The binder covers a largely hydrophobic surface on a universal stress protein from Desulfobacterales, where a strand near the end of the chain lies beside a helix and neighbouring loops.

Target, possibly a single domain of the protein: MMFPVKKILSPTDFSKPSQYGLNAAIEMATQYEAELLLVHVIASIPFIAGTYSMSGARSVQMVEAMQEEASNQMEKLVASTIPDHLRCDARVIQGQPAEAIVRLAKEEDVGLIVIATHGYSGFNRFLFGSVAERVVRTAHCPVLTIRPSESQ

Starting minibinder, 63 residues: MELEIFIPIKEEEKDYTDEELLANALEEVAPVLPIILALLLRGYEPTGEREGDHFVIRIRKRN

The two are predicted to dock like this:
Amino acid sequence: MMFPVKKILSPTDFSKPSQYGLNAAIEMATQYEAELLLVHVIASIPFIAGTYSMSGARSVQMVEAMQEEASNQMEKLVASTIPDHLRCDARVIQGQPAEAIVRLAKEEDVGLIVIATHGYSGFNRFLFGSVAERVVRTAHCPVLTIRPSESQ
Amino acid sequence: MELEIFIPIKEEEKDYTDEELLANALEEVAPVLPIILALLLRGYEPTGEREGDHFVIRIRKRN
Repeated sequence: MMFPVKKILSPTDFSKPSQYGLNAAIEMATQYEAELLLVHVIASIPFIAGTYSMSGARSVQMVEAMQEEASNQMEKLVASTIPDHLRCDARVIQGQPAEAIVRLAKEEDVGLIVIATHGYSGFNRFLFGSVAERVVRTAHCPVLTIRPSESQ
Repeated sequence: MELEIFIPIKEEEKDYTDEELLANALEEVAPVLPIILALLLRGYEPTGEREGDHFVIRIRKRN
């Protein structure tokens, strides 16, 4: 009775490596009739303003543009990847990636985080490698990591 | 393909043996057991061990 996981969180940066994590999350959410929480994290307004030495108004405009672009990419991802029978809550949120993911998982009472590690591109500031490691270290719930095989 | 499941070790489990941690971890991974079973049937091999503040279940293909 206690063991259907009701909500599974899958972070994405829209890259091929993150897709391995999403595919596994879809399979598990389907099997357990769980809701899939699909999330992408973008930089926050204070971070943009400080990092790029921008005025407050310009920082808001930049983050709004980033939000709109990320939302468009999220809509395309959902349409192309998420089966119609699966309950999916897709979100674009602001913050530091690992902290935002872990906070959202706790707030939403997520029972499992599924995240890809170790992609063949190797680097992206908001992606897997280091983000996945920090999520593993700080999450309140089990974290399933997916490491793709070199041979495929 | 390699799957790893990282399960946080709770404060009350800090002094548990690896066997006790494994027993508790099996309850925590119930949601993913069907995938684990499917991989075991395809010749993947499970291991479980403590790594820092986590108990880690790894499922790797035998080579």

All structures and binding outcomes here are computed rather than measured. Each round alters the template, the best design so far. The starting design is the first template, and it has no reliable predicted position on the target.

## Round 1: L3I

The predicted effect of L3I on binding, judged against the template, is an improvement. The binder now adopts a defined pose, with I3, in its first strand, resting on target L144. Isoleucine branches close to the backbone and favors strands, which may help order this segment. L3I is carried forward.

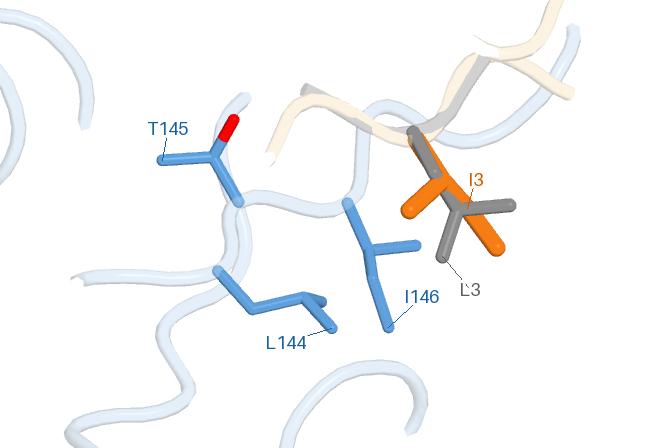
L3I beside target L144, T145 and I146, with the old side chain gray, the new one orange and target residues blue. Dashes in these pictures mark polar contacts in a single prediction; the discussion ignores those that don't recur across predictions.

## Round 2: E27K and V32P

Compared with the template, the binder carrying E27K and V32P shows essentially no change in predicted affinity. Both lie in the binder's first helix, where neither E27 nor K27 holds a lasting target contact. V32 lies against target M28, whereas P32 meets target Y32, and binder P31 picks up target F3. These nonpolar contacts may offset one another. The template stays.

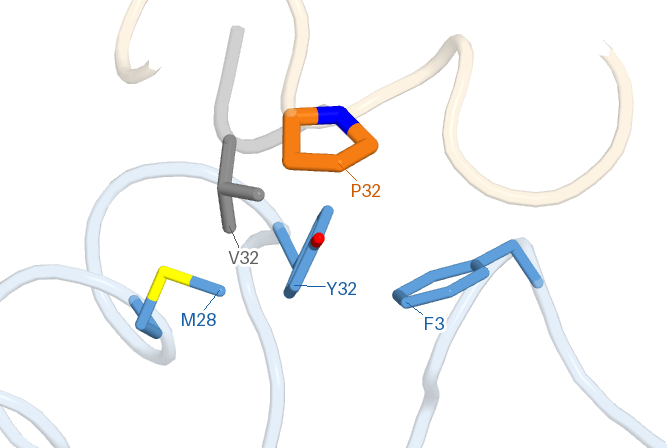
V32P with target F3, M28 and Y32.

## Round 3: P8D

P8D is expected to leave the binder far less able to bind. P8, in the first strand, sits against target C141 and P142; with aspartate, no dependable pose emerges. Replacing a rigid, nonpolar ring with a charge probably suits this loop poorly. The change is dropped.

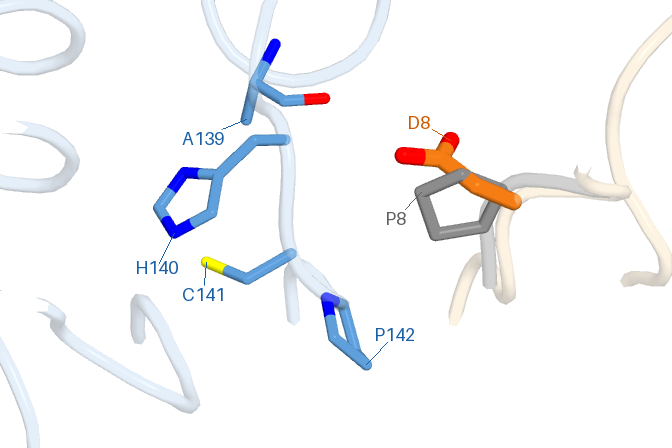
P8D, laid onto the template's pose, near target A139, H140, C141 and P142.

## Round 4: P31A

The modelled effect of P31A on binding is about neutral. In the binder's first helix, P31 leans on target Y32, which alanine only grazes. The full proline ring appears dispensable in this template, but removing it brings no gain, so P31 stays.

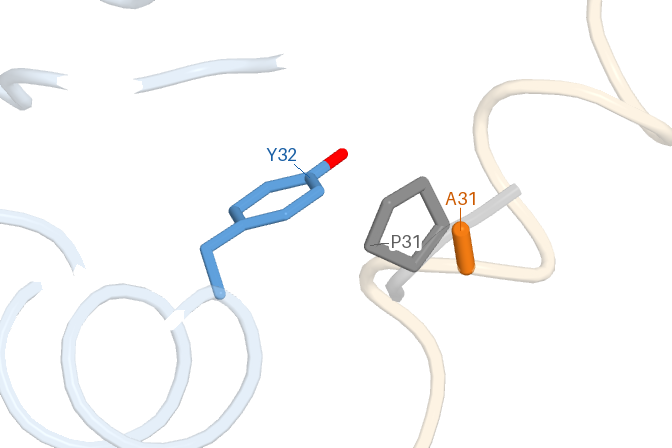
P31A next to target Y32.

## Round 5: I3Y and E4Q

Relative to the template, the binder carrying I3Y and E4Q shows a loss of predicted affinity. I3 contacts target L144, and E4 hydrogen-bonds backbone to backbone with target T145, but the variant has no clear pose. Glutamine offers the same backbone groups, so the bulky tyrosine is a plausible cause, although the pair cannot be separated. Neither is kept.

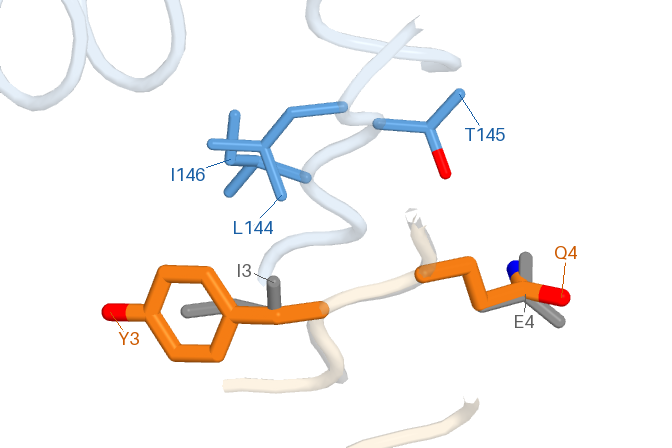
I3Y and E4Q beside target L144, T145 and I146.

## Round 6: I7V and V32A

Together, I7V and V32A are predicted to leave the binder much better able to bind. Each shortens a side chain while preserving its partner: target P142 for strand position 7, and target M28 for helix position 32. In addition, binder V29 now reaches target P142, and binder A30 reaches target Y32. Less bulk may let the helix settle closer, though neither change can be credited alone. Both enter the template.

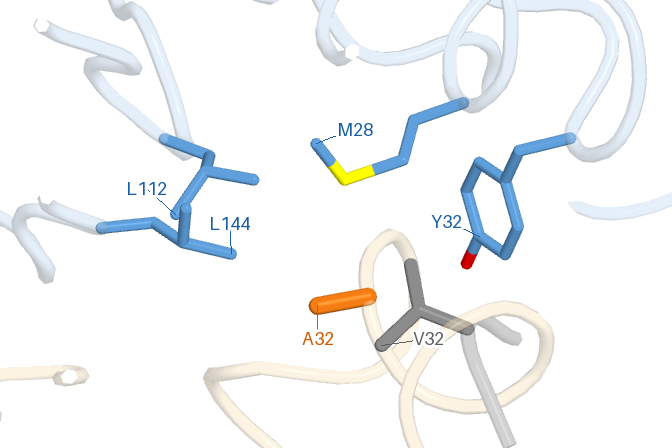
V32A among target M28, Y32, L112 and L144.

## Round 7: A32D

The computed effect of A32D on binding is a large reduction. Binder A32 nestles against target M28, and aspartate leaves the complex without a settled arrangement. The residues accommodated here, valine, proline and alanine, are all nonpolar, suggesting that a carboxylate pays too much for shedding its water. A32 stays.

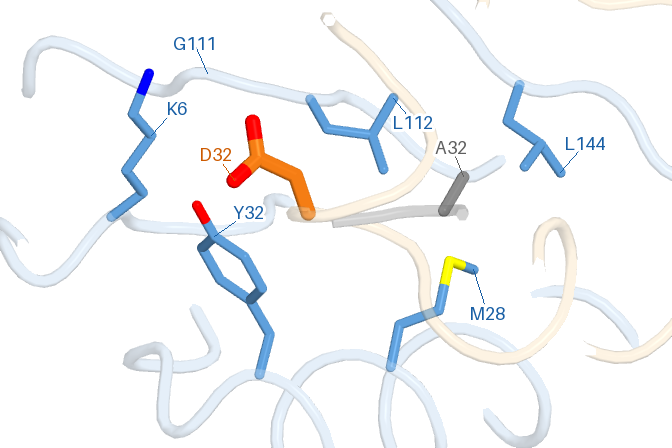
A32D, laid onto the template's pose, with target M28, Y32, L112 and L144 among the surrounding residues.

## Round 8: F6L and V29T

Against the template, the binder carrying F6L and V29T shows a large loss of predicted affinity. Binder F6 covers target V136 and T145 while its backbone bonds to target V143, and binder V29 rests on target P142. The variant cannot be placed reliably. Leucine lacks the broad ring and threonine brings a hydroxyl to a nonpolar contact, so either could be responsible. Both are discarded.

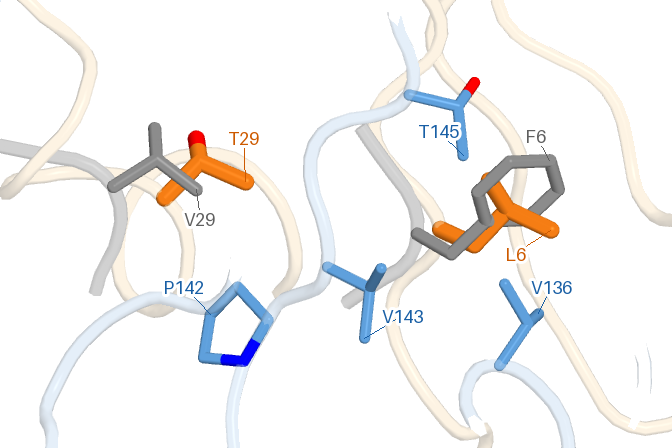
F6L and V29T with target V136, P142, V143 and T145.

## Round 9: E4N and F6Q

E4N and F6Q are expected to leave the binder far less able to bind. The original residues pair their backbones with target T145 and V143, respectively, and no convincing pose survives their replacement. Glutamine is a polar substitute for the ring against target V136, and asparagine tends to disfavor strands; both may contribute. The template is unchanged.

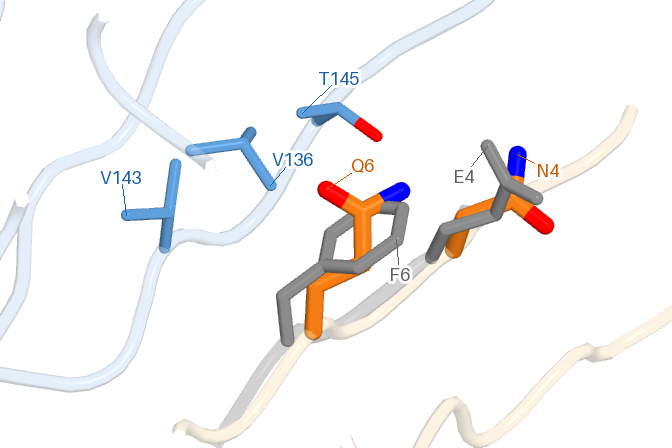
E4N and F6Q near target V136, V143 and T145.

## Round 10: V29L

The predicted effect of V29L on binding is a reduction. Binder V29 sits on target P142, whereas leucine leaves it and merely brushes target Y32. Binder A30 loses target Y32, binder I35 shifts from target M28 to Q31, and binder I3 gains target I146. The longer side chain seems to displace the helix, and the new contacts evidently fail to compensate. V29 is retained.

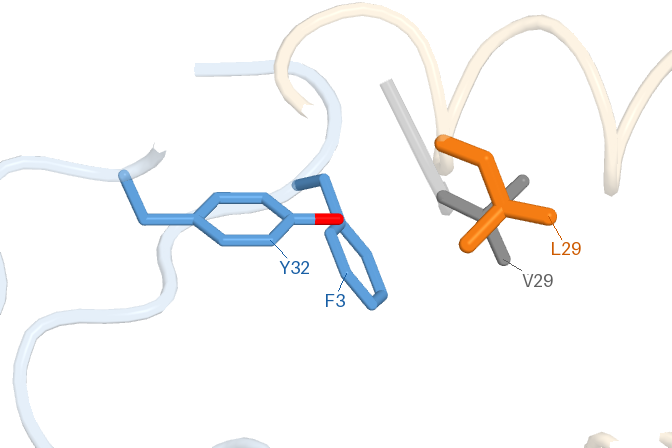
V29L near target F3 and Y32, with the template laid onto the new pose.

## Round 11: E4I and F6M

Compared with the template, the binder carrying E4I and F6M shows a steep loss of modelled affinity. A defined pose gives way to an uncertain one, leaving no clear counterpart to the backbone bonds with target T145 and V143. Both new residues are hydrophobic, so that property alone is insufficient. Flexible methionine may cover target V136 less well than a flat ring, but E4I could also be at fault. Neither is adopted.

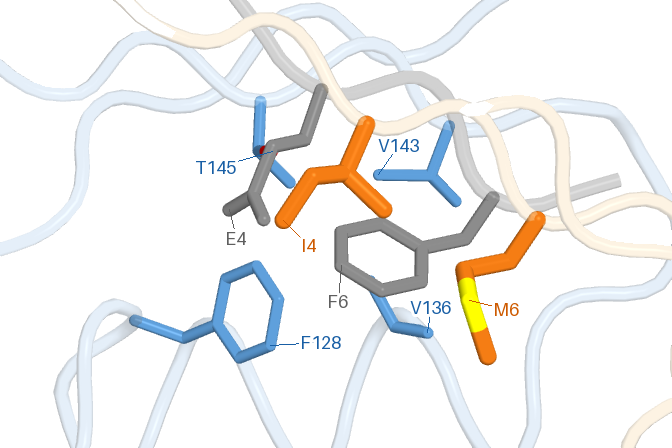
E4I and F6M with target F128, V136, V143 and T145.

## Round 12: P31G

P31G is predicted to leave the binder far less able to bind. The contact of binder P31 with target Y32 disappears along with any reliable pose. Alanine was tolerated in an earlier template, so glycine may go too far, removing the side chain entirely and loosening the helix. Proline stays.

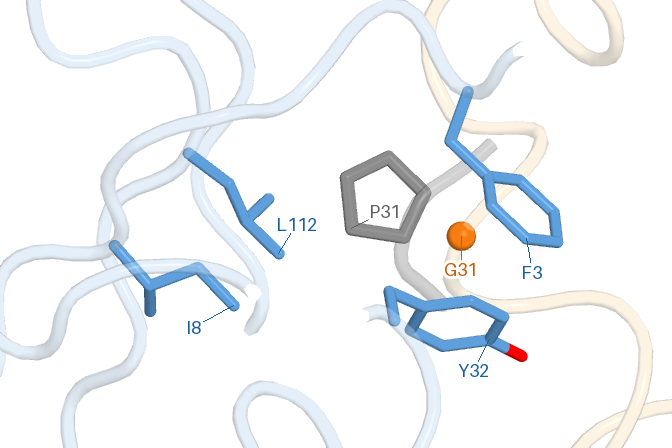
P31G near target F3, I8, Y32 and L112.

## Round 13: P31L

The computed effect of P31L on binding is a large reduction. Where proline fits against target Y32, leucine yields no dependable pose. It is nonpolar and suits helices, so crowding is the likelier explanation. Taken with alanine and glycine, this suggests that binder position 31 needs a side chain, but a compact one. The change is dropped.

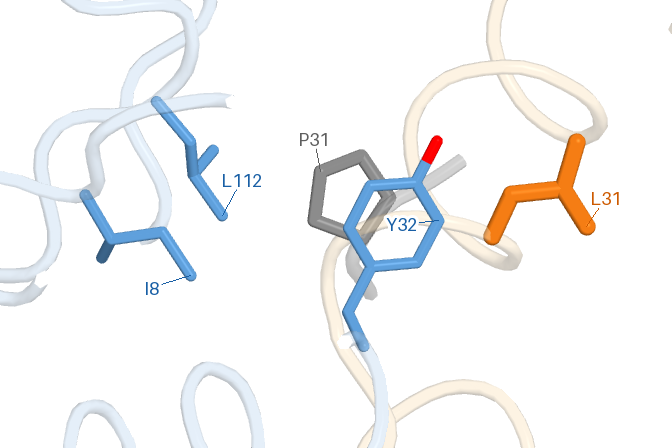
P31L, laid onto the template's pose, beside target I8, Y32 and L112.

## Round 14: E2A and F6H

Relative to the template, the binder carrying E2A and F6H shows a large loss of predicted affinity. Binder E2 pairs its backbone with target R147, and F6 spans target V136 and T145; the variant's placement is unresolved. Histidine keeps a ring, but a smaller, more polar one. Every replacement of F6 so far has fared badly, though always alongside another change. The template stands.

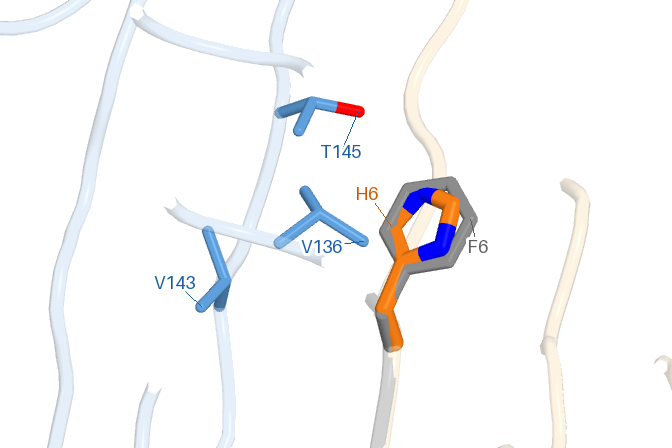
F6H beside target V136, V143 and T145.

## Round 15: V29Y

V29Y is expected to leave the binder much less able to bind. Valine's contact with target P142 is gone, and the model finds no consistent pose for the tyrosine variant. As with leucine, the side chain is probably too large for the space between the binder's helix and the target. V29 stays.

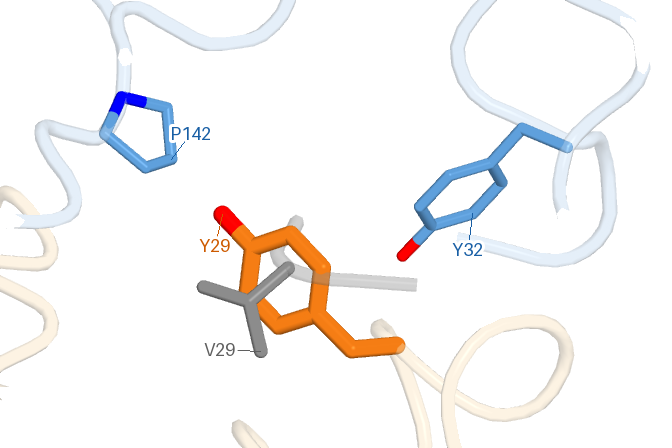
V29Y near target Y32 and P142.

## Round 16: G48A

The modelled effect of G48A on binding is a large improvement. Position 48 lies in the binder's second strand and makes no persistent target contact as either residue, so contacts do not explain the gain. Alanine restricts the backbone more than glycine and may steady the binder's fold. G48A joins the template.

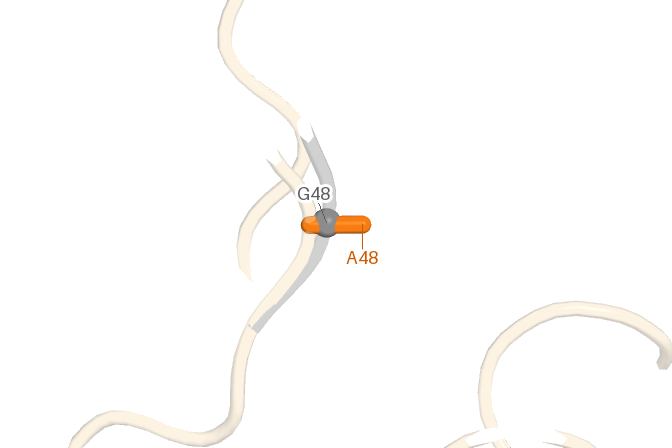
G48A, with no target residue close enough to be drawn.

## Round 17: V29H

Compared with the template, the binder carrying V29H shows a large loss of predicted affinity. Histidine still touches target P142, as valine does, but binder A32 loses target M28. The larger, more polar ring may prop the helix away, so preserving one contact does not ensure a good fit. The change is not kept.

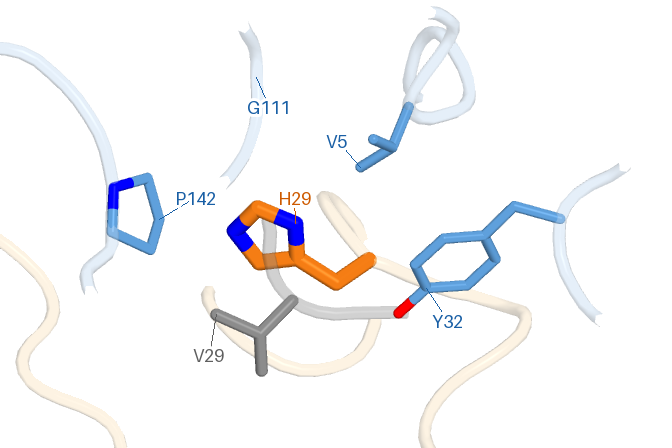
V29H with target V5, Y32, G111 and P142.

## What the target wants

The best design comes from round 16 and carries L3I, I7V, V32A and G48A. It has a confidently modelled interface and is predicted to bind far better than the starting design.

Final binder: MEIEIFVPIKEEEKDYTDEELLANALEEVAPALPIILALLLRGYEPTAEREGDHFVIRIRKRN

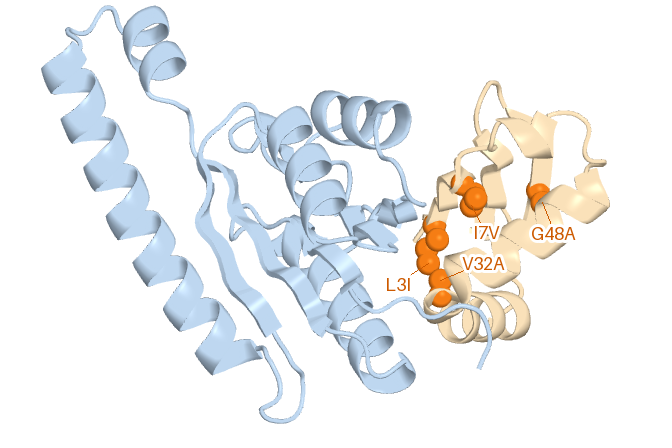
The whole final complex, with the target pale blue, the binder pale orange and side chains that differ from the start as orange spheres.

The predictions favor a binder strand paired with the target's, with binder E2, E4 and F6 making backbone hydrogen bonds to target R147, T145 and V143, respectively. Nonpolar side chains line this pairing: binder I3 and I5 on target L144, F6 on target V136 and T145, V7 on target P142, and P8 on target C141 and P142. Branched isoleucine is favored at position 3. Phenylalanine is the safest choice at position 6, although its role is never tested alone.

On the binder's helix, the predictions favor compact nonpolar residues: V29 against target P142, A30 against target Y32, P31 against target V5, I8 and Y32, and A32 against target M28. Binder I35 extends this patch to target A24 and M28. Away from the interface, alanine is preferred to glycine at binder position 48.

The changes to avoid in the binder, by these predictions, are aspartate at positions 8 and 32, larger side chains at 29 and 31, and glycine at 31.